# Editing a minibinder against a Bifidobacterium tail terminator

The starting design was an 82-residue helical minibinder, modelled against a tail terminator protein from Bifidobacterium.

Target sequence: MEPVRWPQHLRLVNQWIKDRTGYSPYTVLPEITELRARLPAVRTSLSPSGTLGVVERSASVDIDLLAGSWKDMNPLIQTMDSCMAALAGNGNQYGYVDDVSGTAFSDVPFGDPAILRCTATFSLVMRPVNS

Starting design: MDEWEKLMKKQYGKKRFKRFMKFTRLIVKAVYEAFKEKNPNLSKKELKKEFKKELKKWFKREGDYFTDLGIDYLVDDFYKNQ

Here is the predicted structure of the unmutated complex.
Amino acid sequence: MEPVRWPQHLRLVNQWIKDRTGYSPYTVLPEITELRARLPAVRTSLSPSGTLGVVERSASVDIDLLAGSWKDMNPLIQTMDSCMAALAGNGNQYGYVDDVSGTAFSDVPFGDPAILRCTATFSLVMRPVNS
Amino acid sequence: MDEWEKLMKKQYGKKRFKRFMKFTRLIVKAVYEAFKEKNPNLSKKELKKEFKKELKKWFKREGDYFTDLGIDYLVDDFYKNQ
């Protein structure tokens, strides 16, 4: 029996966001001077792994949105909500996603008060891919 | 009032800032304890200096930048409560 491989969900999500919105998410944020110059920005990171199943796998991605004002943040929230909702039933070279659910983006204080941060967690239901 | 504290309270209000600091203090303490364990031979003065650098790096890795004033505030707050 061939070994089962699971998609790399962070790479999947980063590519999806790039292709659909034009934002290239950061996994590690740049230095603060560059970050400020590149706002608005998107950061993605892994959440703890979901449950493993023979047929399906649940995995989580945290998405941080960074902007200098609510004028820039509000459209970014709407864009990202639409982008992630559309991932359900779609995929790319890194895998296929059966379903997406997420928390609402909520305002979370950032250690630089000139930068707004909103964060949400998205759970992906995925199928194994051939190795 | 500390300038970083003033700016944070202006942005988020006193209640949200207090909640933010309650959470952040737990992180600062955990980072300190792990850092001290890894660096048992540093003097008290060296440990504070190197902890400040480590704390800034730690927040950057977690996607939580603090300004230099913010890091100074967090470290000063931590040492006042030792």

The binder's first two helices lay against the target loop running from D107 to P113. The end of its third helix and the following loop, positions 60–67, met that same stretch and also reached the target's L29–L35 region and strand residues R43 and R117.

All structures and outcomes here were computed, and none was confirmed by experiment. Each design made one edit to the parent sequence, meaning the best sequence up to that point.

## Y12L

Binder Y12, in helix 1, packed against target P109 and hydrogen-bonded to the backbone of F110. According to the prediction, Y12L bound worse than the parent sequence. The design had no reliable pose, so its contacts were unknown. Leucine lacks both the ring and the hydroxyl, and either loss could have mattered.

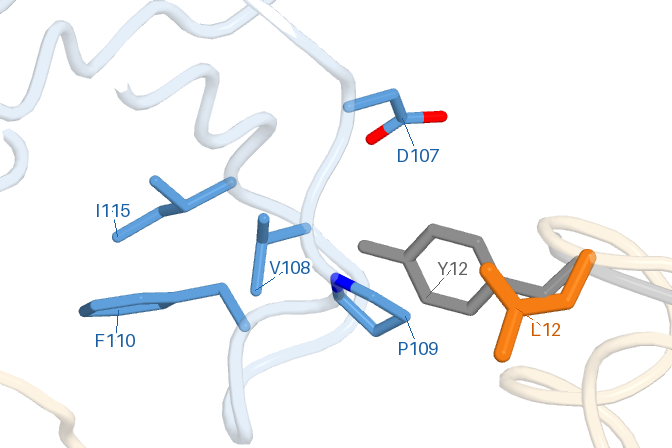
Y12L beside target D107, V108, P109, F110 and I115, with the old side chain in gray, the new one in orange and target residues in blue. Here and below, any dashes link polar atoms that lie close in one sampled model; the text counts only contacts that most of the models share.

## L7M

Binder L7, also in helix 1, rested on target P113. Swapping in methionine was expected to match the parent sequence, so leucine stayed. M7 touched the same proline, suggesting that either hydrophobic side chain could cover it.

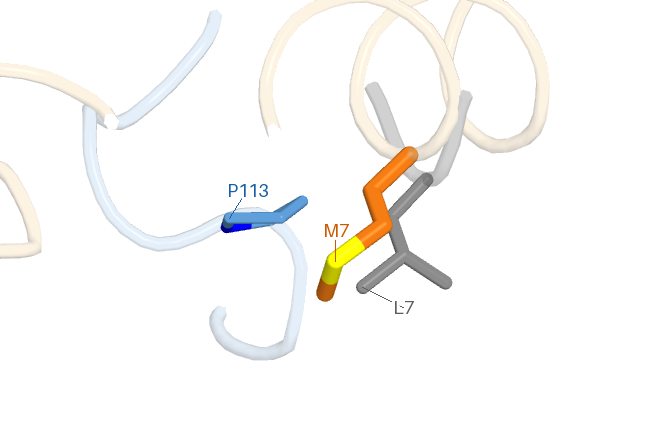
L7M next to target P113.

## F20L

From helix 2, binder F20 packed against target P109. In the model, F20L seemed to bind far less strongly than the parent sequence, and no dependable pose emerged. Aromatic faces stack well on proline rings, and the smaller leucine probably could not replace that fit.

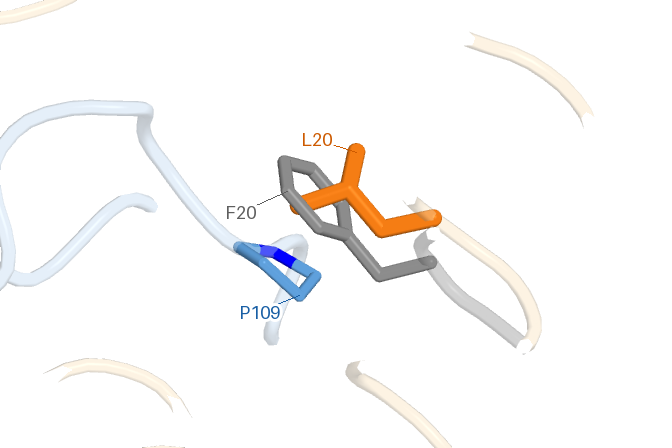
F20L next to target P109.

## Q11Y

Binder Q11, in helix 1, only grazed target P113 and L116. There was reason to expect much weaker binding with Q11Y. The model could not place this design with confidence. Such light contacts did not explain the drop, though a broad, rigid ring may have crowded the interface.

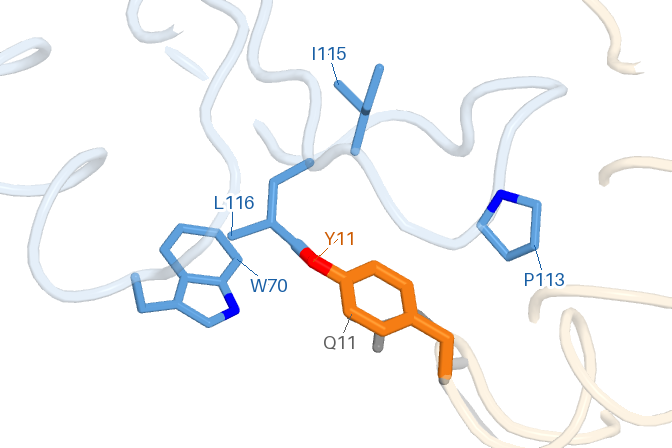
Q11Y with target W70, P113, I115 and L116.

## F66Q

Binder F66, in the loop after helix 3, lay against target G111. For F66Q, predicted affinity was far lower than for the parent sequence, and the pose was uncertain. Glycine leaves its backbone exposed, and a flat ring may have covered it better than a flexible, polar glutamine could.

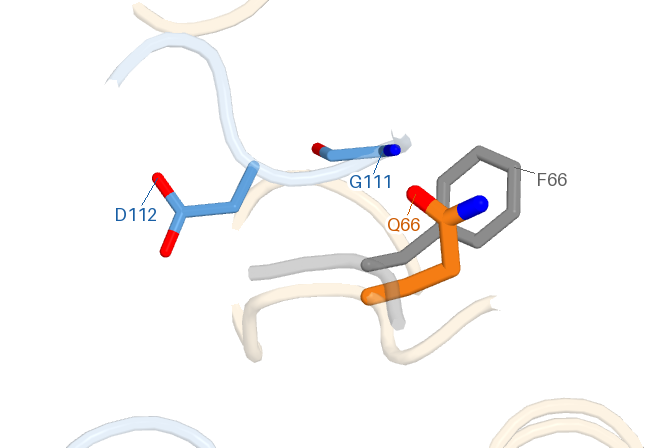
F66Q beside target G111 and D112.

## Y65A

Binder Y65, in the same loop, packed against target L29, P30, E31, I32, L35 and F110. It hydrogen-bonded to the backbone of L29, P30 and E31, while its own backbone paired with G111 and D112. The predicted effect of Y65A was stronger binding, and it became the parent sequence.

A65 kept only the F110 packing and the backbone bond to D112. Meanwhile, binder K60 gained a backbone-to-backbone bond with target L29 and packed against E31. Tyrosine may have been too bulky, holding the neighbouring backbone away despite its many contacts.

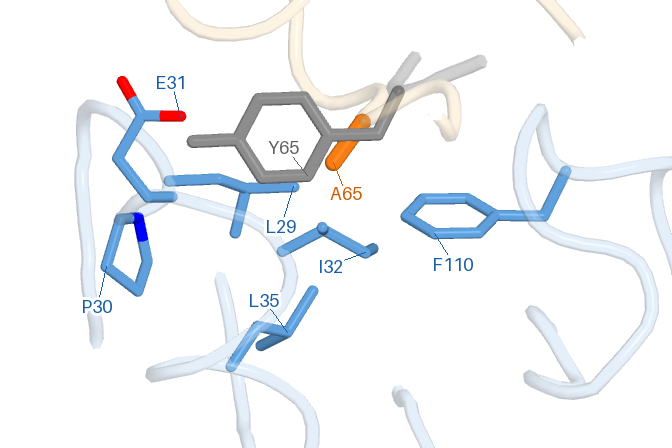
Y65A among target L29, P30, E31, I32, L35 and F110.

## M8P

Binder M8, in helix 1, packed against target P113. The prediction had M8P binding far worse than the parent sequence, with no trustworthy pose. Proline lacks the amide hydrogen that helices use, so it probably distorted this one while also removing methionine's reach.

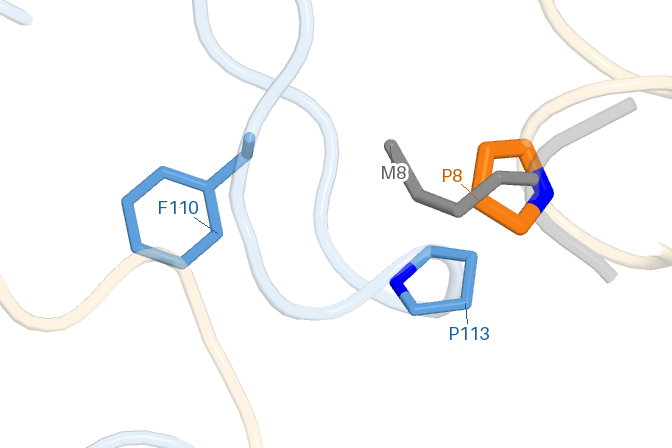
M8P laid onto the earlier design's pose, near target F110 and P113.

## A65V

Binder A65 touched target F110 and paired its backbone with D112. With valine there, the design was predicted to outperform the parent sequence, and A65V was carried forward.

V65 kept those contacts and reached target L29, I32 and L35 again. Binder K60 lost its salt bridge to E31, and its bond to the L29 backbone shifted to the lysine side chain. Valine plausibly filled a hydrophobic pocket that alanine left partly empty and tyrosine overfilled.

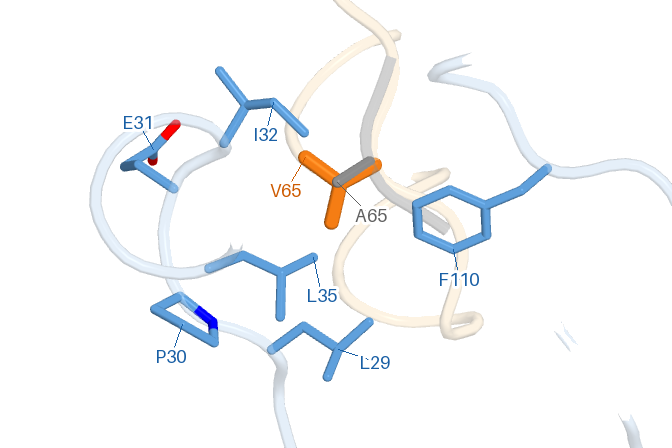
A65V among target L29, P30, E31, I32, L35 and F110.

## I71M

Binder I71, in helix 4, had no consistent contact with the target. I71M seemed, in the model, to bind about as strongly as the parent sequence, and was not kept. Methionine also stayed clear of the target. A salt bridge appeared between binder K56 and target E31 without evident benefit.

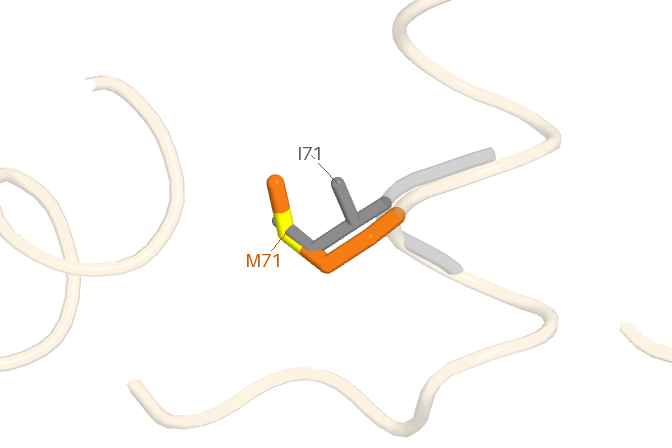
I71M, with no target residue close enough to draw.

## R61P

Binder R61, near the end of helix 3, hydrogen-bonded through its backbone to target R43. There was reason to expect R61P to weaken binding greatly. No convincing pose was found. Proline's constrained ring may have bent the backbone that met R43, on top of any cost of losing arginine.

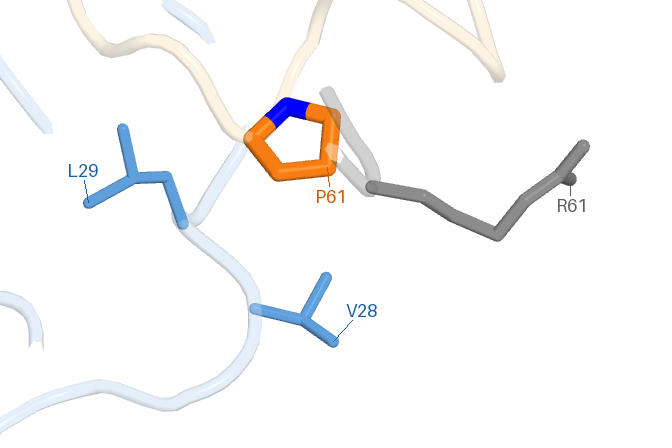
R61P laid onto the earlier design's pose, near target V28 and L29.

## T67K

Binder T67, in the loop, packed against target D112. Predicted affinity for T67K was far below that of the parent sequence, and its placement was unreliable. Lysine beside aspartate sounds attractive, but the compact, branched threonine may have fitted the space or shaped the loop in a way lysine could not.

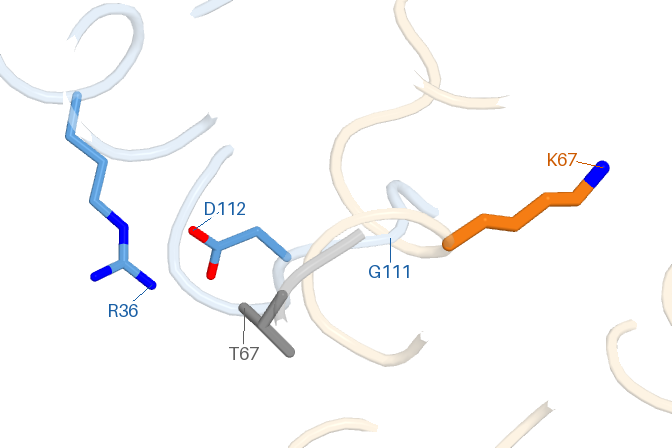
T67K laid onto the earlier design's pose, near target R36, G111 and D112.

## R61H

Binder R61 still met target R43 through its backbone. The predicted effect of R61H was weaker binding, so arginine stayed. H61 preserved that hydrogen bond, and the contacts therefore did not explain the loss. Together with R61P, this suggested that the arginine side chain contributed something, perhaps support for the helix.

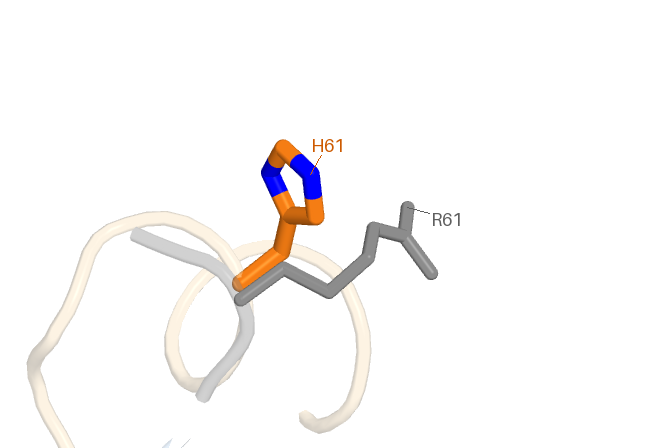
R61H, with no target residue close enough to draw.

## D64Q

In the parent sequence, the binder's loop residue D64 packed against target F110, hydrogen-bonded to the G111 backbone and formed a salt bridge with R117. According to the prediction, D64Q bound better, and it became the new parent sequence.

Q64 gave up the salt bridge but kept the other contacts. Binder K60 returned to backbone pairing with target L29 and regained its E31 salt bridge, while binder R61 now packed against target V28. A neutral amide may have suited the partly covered space beside F110 better than a charge, letting helix 3 settle closer.

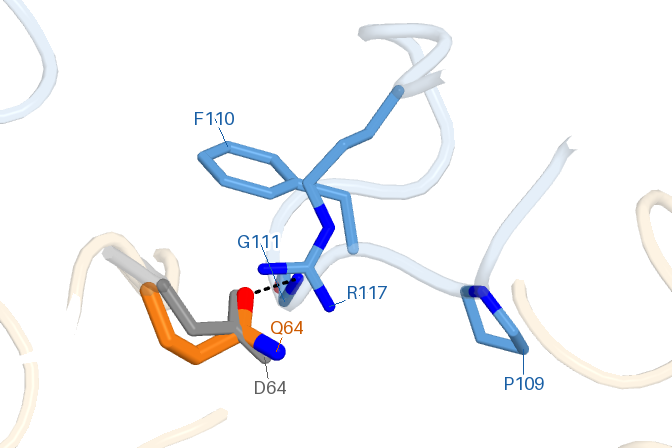
D64Q with target P109, F110, G111 and R117.

## Q11R

By now, binder Q11 packed against target P113. Putting arginine there was expected to match the parent sequence, so glutamine remained. R11 kept the packing and added a salt bridge to target D107, which may have been too exposed to help. Unlike tyrosine, a flexible polar side chain appeared to be tolerated.

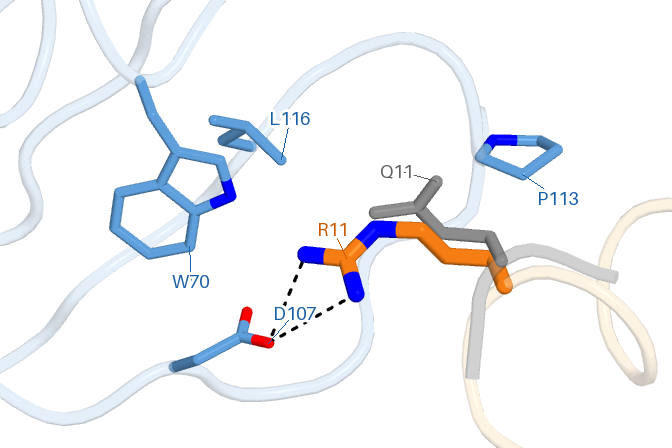
Q11R with target W70, D107, P113 and L116.

## Q64F

Binder Q64 lay against target F110 and hydrogen-bonded to the G111 backbone. Q64F seemed to bind far less strongly than the parent sequence in the model, which offered no confident placement. Phenylalanine is bulkier than aspartate or glutamine and has no side-chain hydrogen bonding, either of which could explain the drop.

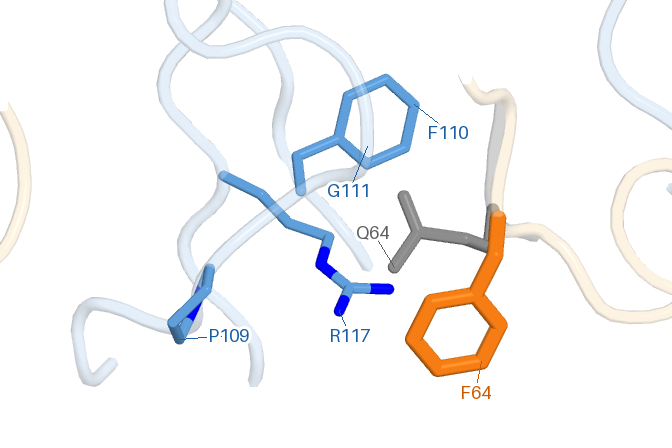
Q64F with target P109, F110, G111 and R117.

## R19K

Binder R19, in helix 2, made no lasting contact with the target. There was reason to expect R19K to leave binding about the same, and it was not adopted. K19 likewise stayed off the target, as might be expected when one basic residue replaces another outside the interface.

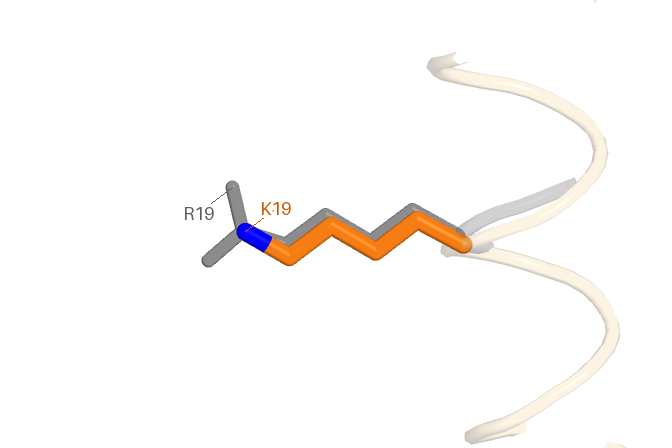
R19K, with no target residue close enough to draw.

## The final design and what this target favors

The best design was D64Q+Y65V, with valine reached by way of alanine. It was predicted to bind far better than the starting design, with a confidently modelled interface.

Final design: MDEWEKLMKKQYGKKRFKRFMKFTRLIVKAVYEAFKEKNPNLSKKELKKEFKKELKKWFKREGQVFTDLGIDYLVDDFYKNQ

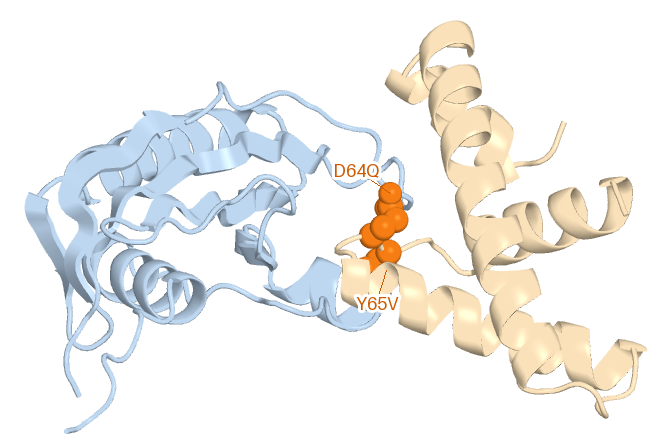
The final complex, with the target in pale blue, the binder in pale orange and side chains that differ from the start as orange spheres.

The predictions favored close coverage of the target's D107–P113 loop. On the binder, that meant aromatic Y12 and F20 against target P109, hydrophobic residues at 7 and 8 against P113, F66 over G111 and compact T67 beside D112. Binder W4 and R16 added polar contacts there but were never edited.

Both retained edits were in the binder's loop. Position 65 did best with a modest hydrophobic side chain among target L29, I32, L35 and F110, and position 64 with a neutral polar one. Just before them, binder positions 60–63 used their backbone to meet target L29, R43 and R117, with arginine preferred at 61.

The predictions argued against aromatic bulk at binder positions 11, 64 and 65, proline at 8 or 61, lysine at 67, and giving up the rings at 12, 20 or 66. Extra salt bridges brought no clear gain, so snug fit and backbone hydrogen bonding looked like the better priorities.